A cysteine on a helix of the target, CRISPR type III-B/RAMP module-associated protein Cmr5 from Ligilactobacillus agilis, lay where the N-terminal loop, helix 1 and helix 3 of a 68-residue minibinder converged. All structures and binding outcomes described here were computed, and none was measured.

Target sequence: MEIKHSGHKETFQKSEIFYETCQRLDVNVIALVKLQTAIQASNNARDVKTFRKILQETMLGVLYLTKFRDALLDELKQANNGAYRCLAQSLHDRPKELYSTLNEFKSWIDKLTASQN

Starting binder sequence: NEYNLTPEEKKESAIDFIDDALDSGEVTSEEQRETLRETRKRVREADYVSNKNVIKIYLKAKKYELNN

Backbone model:
């Protein structure tokens, strides 16, 4: 009980950081969608360069998120509570969802630029 | 194995965060309690609760519980 009380605030704070990081990465994904549309319409080289920069930054951000998640999951291992199991599931899966989306963008832009060479 | 919750188990667990906060004795603001009840209703009525929403629900419930 005492250990769980102090850990509750720390778990909350780390989960808050995780969620805020996810929101920042979501903003970048939205930017990638908009740039993808613009590139399909005009194939502007500046837009392609910007797309690749944001993609690279976002993929690095997901890597950071994954390492942060793994540390948070280690803290949650000792939880004997079904609700924390649900939280652990969502923390485990959220970076995978983001990275899958980014890999689709990477495949698309790599294919596009290879066809232009 | 703990990371393979069904959609229904995920909904029930998200509801548990809300119920734990409501039952904690720490959420005394009626406005905050009504917000939690409304969130619980929406979760019960939803076909699916996304991973992003599970985290958001946990954070909302804990914010009210810990900030009082």
């Amino acid at each position: 009980m005492e250990i769980k009380h102090s850990g509750h605030k720390e778990t909350f704070q780390k989960s808050e950081i995780f969620y805020e990081t996810c929101q920042r990465l979501d903003v970048n994904v939205i930017a990638l969608v908009k740039l993808q549309t613009a590139i399909q319409a005009s194939n502007n080289a500046r837009d392609v360069k910007t797309f690749r920069k944001i993609l690279q930054e976002t993929m690095l951000g997901v890597l950071y998120l994954t390492k942060f998640r793994d540390a948070l999951l280690d803290e949650l291992k000792q939880a004997n509570n079904g609700a924390y199991r649900c939280l652990a599931q969502s923390l485990h899966d959220r970076p995978k969802e983001l990275y899958s989306t980014l890999n689709e963008f990477k495949s698309w832009i790599d294919k596009l630029t290879a066809s232009q060479n | 194995n703990e990371y393979n919750l069904t959609p229904e188990e995920k909904k029930e667990s998200a509801i548990d965060f809300i119920d734990d906060a409501l039952d904690s004795g720490e959420v005394t603001s009626e406005e905050q309690r009504e917000t939690l009840r409304e969130t619980r209703k929406r979760v019960r009525e939803a076909d699916y609760v996304s991973n992003k929403n599970v985290i958001k629900i946990y954070l909302k419930a804990k914010k009210y519980e810990l900030n009082n």

In the starting model, binder Leu5, Lys10, Ser13 and Val54 surrounded this cysteine, Cys86. Binder helix 3 also ran across target Phe12, Tyr19, Leu87 and Ser90.

In round 1, predicted affinity for the K10T variant stayed about the same. Lys10, on binder helix 1, had rested against target Cys86. The threonine variant could not be placed reliably, so its contacts offered no explanation, and the starting design remained the running best.

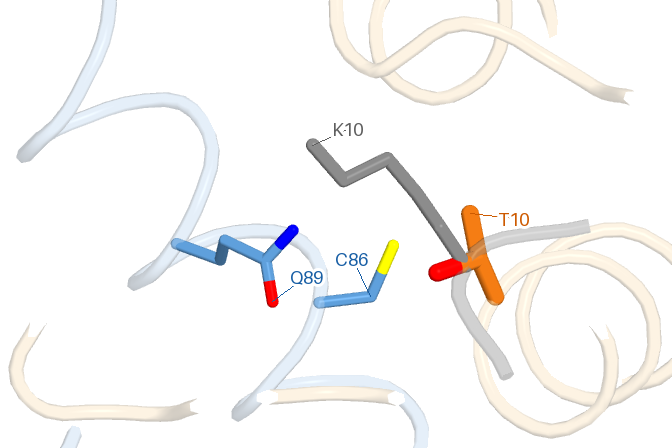
K10T beside target Cys86 and Gln89, with the old side chain in gray, the new one in orange and target residues in blue. In every panel, a dashed line is a polar contact in that particular model; a bond that most other predictions lack is treated as absent in the text.

With K63E in round 2, the binder was expected to hold the target less avidly. Lys63 on binder helix 3 had lain against target Phe12, and no dependable pose emerged with glutamate. An aromatic ring plausibly suits a long, positively charged neighbor better than a carboxylate. Lysine was retained.

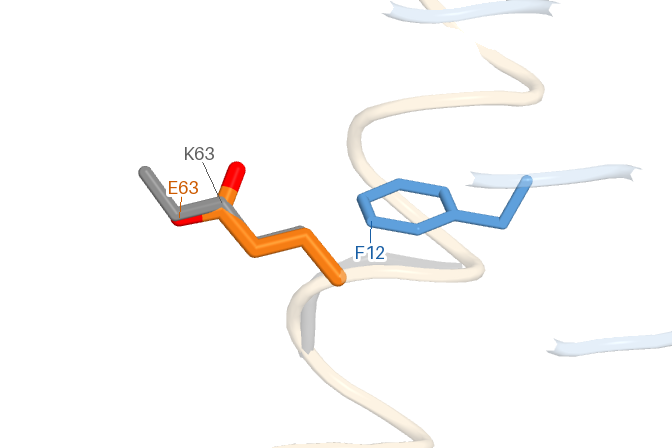
K63E, overlaid on the earlier design's pose, beside target Phe12.

The N51T mutant of round 3 looked like a step backward in predicted binding. Asn51 on binder helix 3 had hydrogen-bonded to target Ser90 and Glu97. The variant's placement was uncertain, but a shorter, branched threonine may be unable to reach both partners. It was not kept.

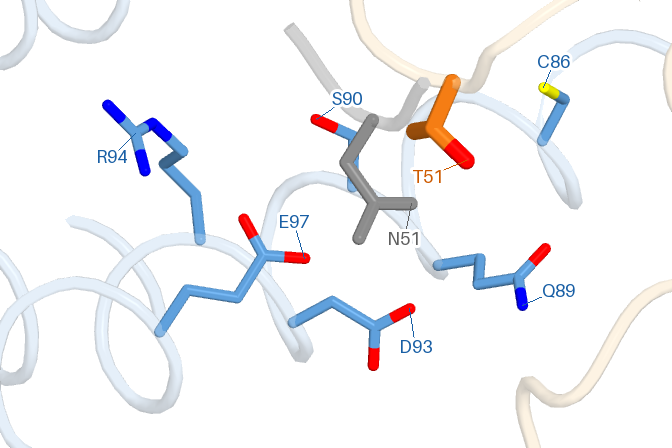
N51T among target residues including Ser90, Asp93 and Glu97.

Round 4 paired N51D with Y58H, which seemed to hurt modelled binding and left the pose unresolved. Aspartate at binder position 51 would put a negative charge near target Glu97. Tyr58, also on binder helix 3, had hydrogen-bonded to the backbone of target Phe12 and contacted Phe12, Ser15, Tyr84 and Leu87, a span histidine may not cover. Either mutation could have been responsible, and both were dropped.

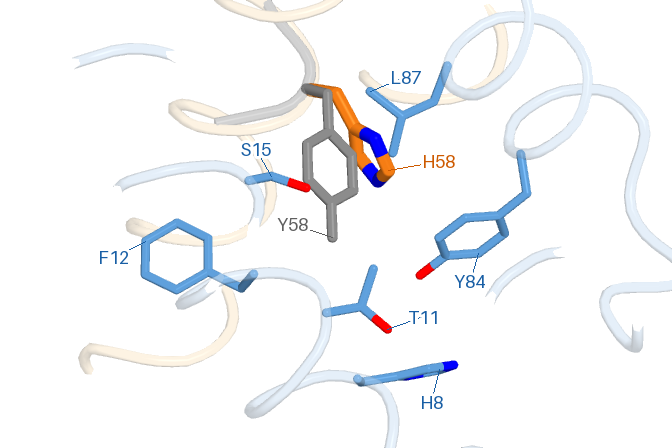
Y58H, overlaid on the earlier design's pose, near target Phe12, Ser15, Tyr84 and Leu87.

In round 5, V54I was predicted to be a stronger binder than the running best. Both side chains at this helix 3 position touched target Cys86 and Ser90, and binder Lys10 gained contact with target Gln89. The extra carbon of isoleucine probably filled the same space more snugly. V54I was carried forward.

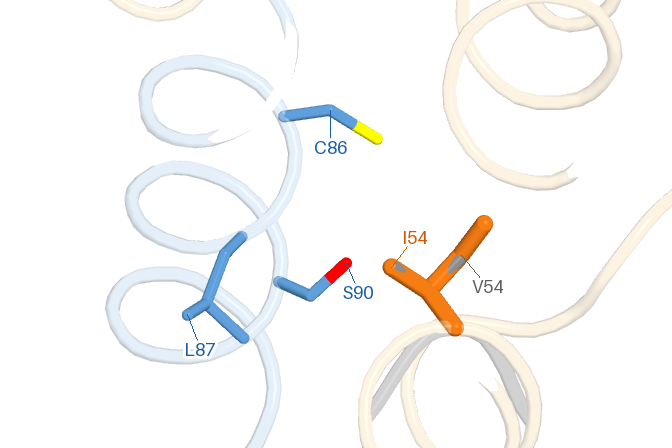
V54I beside target Cys86, Leu87 and Ser90.

The K41E variant of round 6 showed essentially unchanged computed binding. Neither side chain at this position on binder helix 2 made lasting contact with the target, which likely explained the tolerance of a charge reversal. The running best kept lysine.

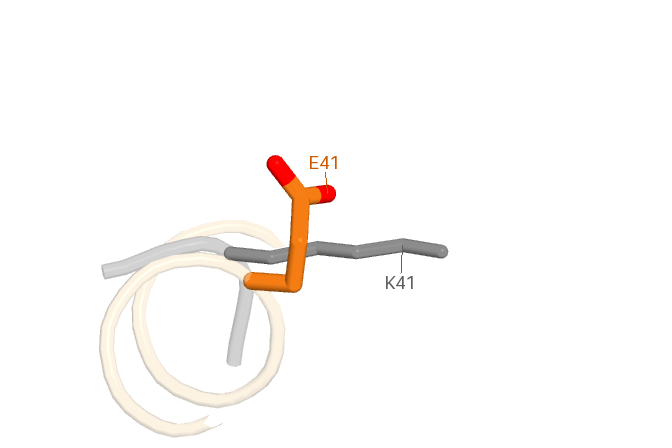
K41E, with no target residue close enough to be drawn.

In round 7, predicted affinity for the K10R variant went up. Binder Lys10 had touched target Cys86 and Gln89, while arginine preserved the cysteine contact and hydrogen-bonded to Gln89. Its longer reach and hydrogen-donating guanidinium group may have suited the glutamine. The variant became the running best.

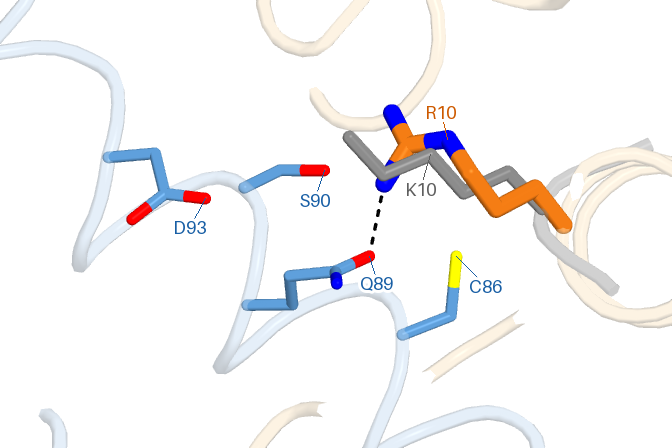
K10R beside target Cys86, Gln89, Ser90 and Asp93.

With R10Y in round 8, the binder was predicted to bind far less avidly. No reliable arrangement replaced the contacts of arginine with target Cys86 and Gln89. Since threonine had earlier matched lysine here, the rigid bulk of tyrosine seemed a likelier cause than the loss of charge. Arginine stayed.

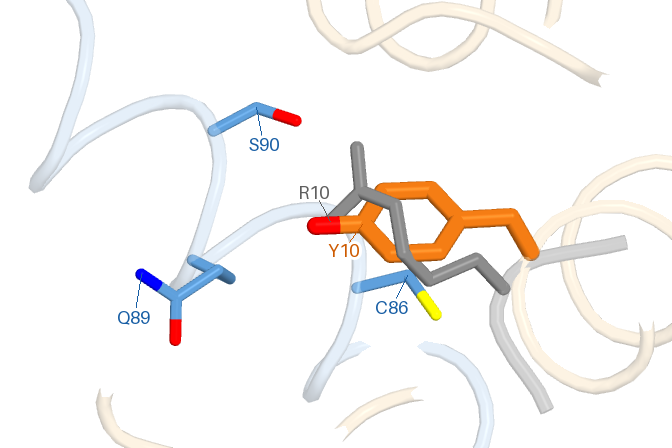
R10Y beside target Cys86, Gln89 and Ser90.

The K62M mutant of round 9 looked like a large step backward in modelled affinity. Lys62 on binder helix 3 had touched target Phe12, and methionine reached both Phe12 and His8. However, binder Tyr58 lost its packing against target Phe12, Ser15 and Tyr84 while gaining Cys86. That rearrangement may have cost more than methionine supplied, and the variant was set aside.

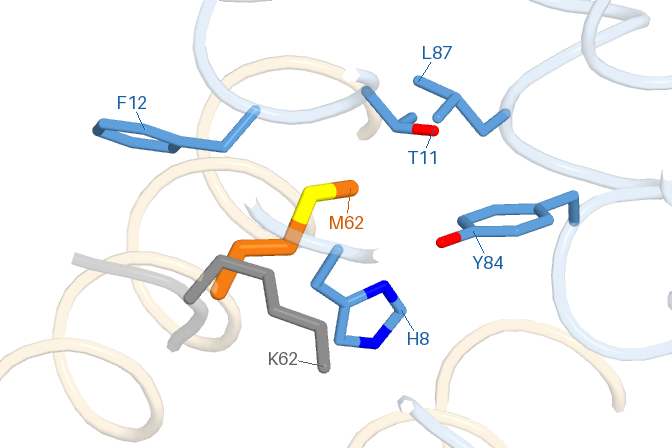
K62M near target His8, Thr11, Phe12, Tyr84 and Leu87.

Round 10 combined A61V with K62M, which seemed to help predicted binding greatly. On binder helix 3, Ala61 had made no persistent target contact and Val61 only grazed target His5, while Met62 added target His8 and Thr11 to the Phe12 contact of lysine. In the binder loop, Asn4 gained a hydrogen bond to target Arg85, and Asn4 and Leu5 gained backbone hydrogen bonds to target Gln89. Binder Arg10 lost its bond to Gln89, and binder Tyr58 again lost its packing with target Phe12 and Ser15, though not with Tyr84.

Valine was the only difference from round 9, so it may have helped seat the helix in a way that accommodated methionine. A61V was never tested alone, leaving open whether methionine added any benefit. Both mutations were carried forward.

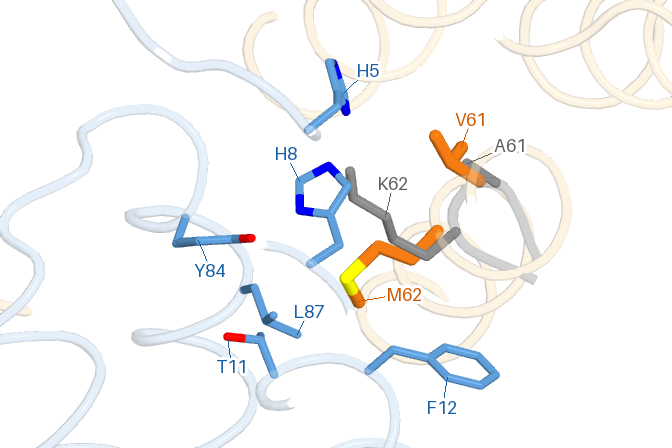
A61V and K62M near target residues including His5, His8, Thr11 and Phe12.

In round 11, I55Y was computed to be a far weaker binder than the running best. Ile55 on binder helix 3 had nestled among target Phe18, Tyr19, Leu87, Ser90 and Leu91. This largely hydrophobic pocket probably lacked room for tyrosine, although the variant gave no trustworthy pose to confirm it. Isoleucine was retained.

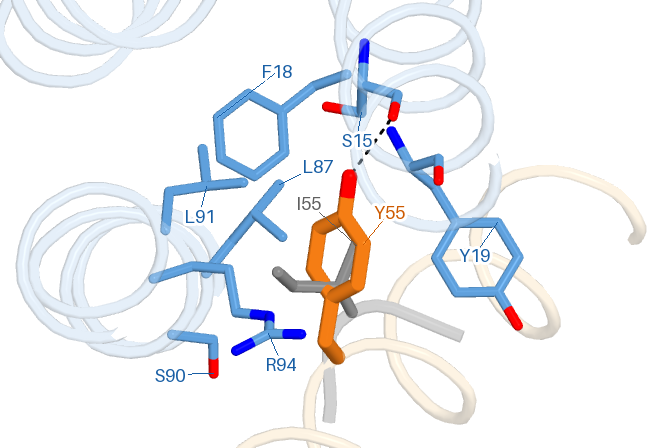
I55Y among target residues including Phe18, Tyr19, Leu87 and Leu91.

The round 12 variant, carrying F17S and M62L, showed much poorer predicted binding. Phe17 on binder helix 1 had covered target His5, His8 and Ala83, and binder Met62 had met target His8, Thr11 and Phe12. Serine would remove a broad nonpolar surface, and branched leucine might fit less well than flexible methionine. The new contacts were uncertain and the effects inseparable, and neither mutation was kept.

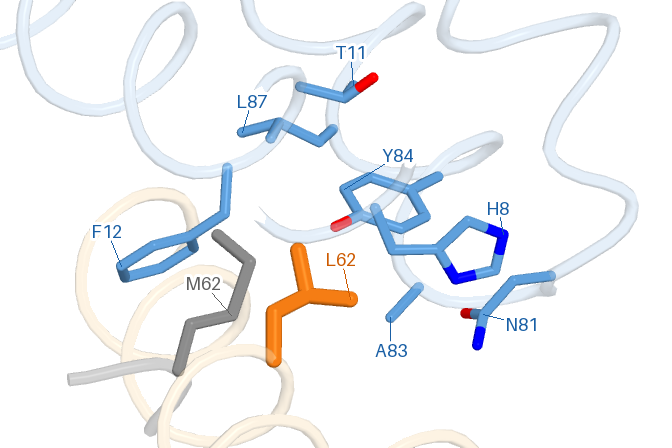
M62L near target residues including His8, Thr11, Phe12 and Tyr84.

In round 13, predicted affinity for the L5E variant fell sharply. Leu5 in the binder loop had packed against target Arg85, Cys86 and Gln89, whereas glutamate kept only the backbone hydrogen bond to Gln89. Binder Arg10 gained contact with Gln89, and binder Phe17 lost target His8. The position apparently needed nonpolar packing despite the positive charge of Arg85 nearby, and leucine stayed.

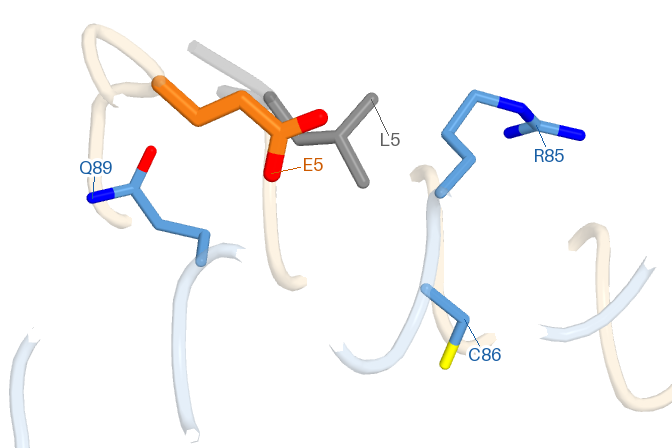
L5E beside target Arg85, Cys86 and Gln89.

With K56R and E65M in round 14, both on helix 3, the binder was expected to bind much less avidly. Arg56 lay against target Tyr19 as lysine had, but Met65 made no stable contact where Glu65 had hydrogen-bonded to target His5 and His8. Binder Asn4 also lost its bonds to target Arg85 and Gln89, and binder Phe17 lost His8, although binder Tyr3 and Arg10 gained bonds to Gln89. The loss of the histidine bonds was a plausible cause, but neither mutation was tested alone. Both were discarded.

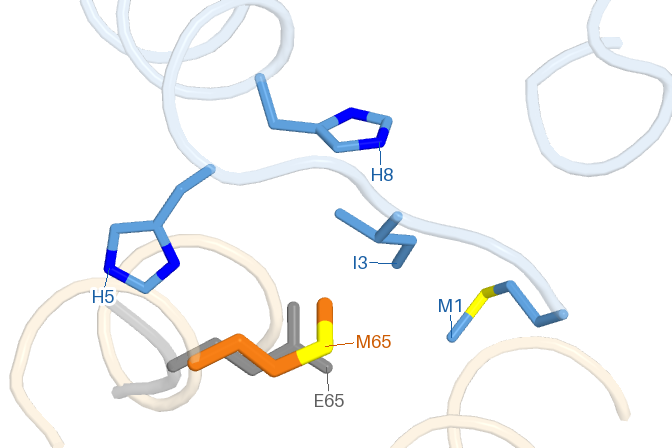
E65M near target Met1, Ile3, His5 and His8.

The Y3L mutant of round 15 looked like a setback for computed binding. Leucine in the binder loop touched target Ala88, Gln89 and His92 just as tyrosine had, but neighboring Asn4 lost its hydrogen bond to target Arg85. The flat ring may have covered this patch better and steadied the loop. Tyrosine was retained.

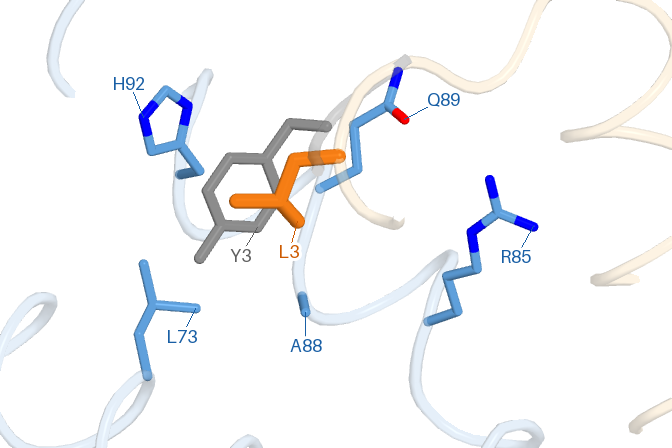
Y3L near target residues including Ala88, Gln89 and His92.

Round 16 introduced S13H, which seemed to help predicted binding. Ser13 on binder helix 1 had touched only target Cys86 in the running best, while histidine reached Arg85 as well. The larger side chain probably extended the packing around the cysteine, and it was carried forward.

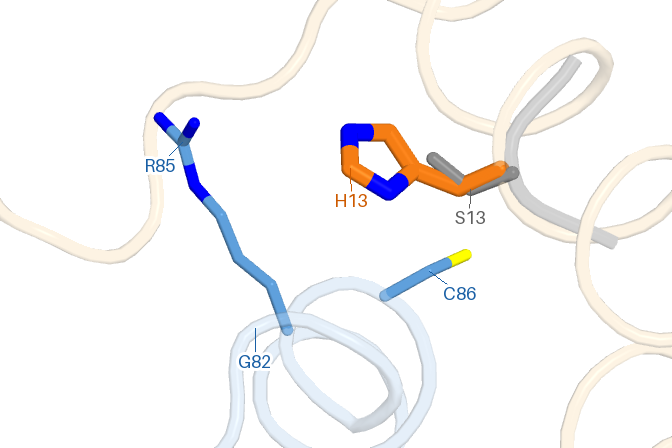
S13H beside target Gly82, Arg85 and Cys86.

In round 17, the variant with I55F and E65Q was modelled as a far weaker binder than the running best. Binder Ile55 had occupied the pocket lined by target Phe18, Tyr19, Leu87 and Leu91, and binder Glu65 had hydrogen-bonded to target His8. The variant could not be positioned with confidence. Crowding by an aromatic ring would agree with round 11, although removing the charge at position 65 may also have mattered. Neither mutation was kept.

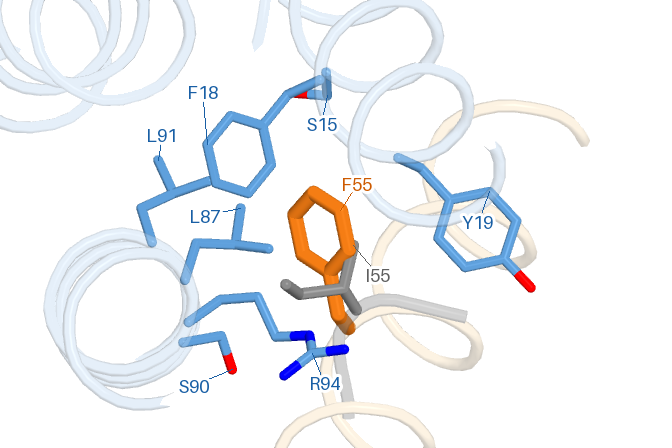
I55F among target residues including Phe18, Tyr19, Leu87 and Leu91.

The best design overall came from round 16 and carried K10R, S13H, V54I, A61V and K62M. Its interface was modelled with confidence, and its predicted binding was far better than that of the starting design.

Final binder sequence: NEYNLTPEERKEHAIDFIDDALDSGEVTSEEQRETLRETRKRVREADYVSNKNIIKIYLKVMKYELNN

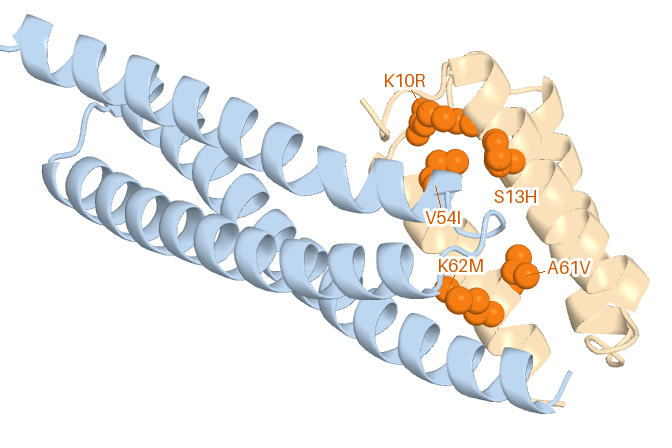
The whole final complex, with the target in pale blue, the binder in pale orange and the side chains that differ from the start as orange spheres.

Taken together, the predictions favored close packing around target Cys86, supplied by nonpolar Leu5 and Ile54, a long and flexible Arg10, and the ring of His13. In the binder loop, they favored aromatic Tyr3 against target His92, alongside backbone hydrogen bonds to target Gln89. On helix 3, they favored aliphatic Ile55 in the pocket by target Phe18 and Tyr19, the amide of Asn51 by target Ser90 and Glu97, Lys63 by target Phe12, and Val61 together with Met62. Binder Phe17, Tyr58 and Glu65 also appeared worth keeping, though each was changed only alongside another mutation. The predictions disfavored tyrosine at binder position 10, aromatic rings at 55, glutamate at 5 or 63, and Met62 without Val61.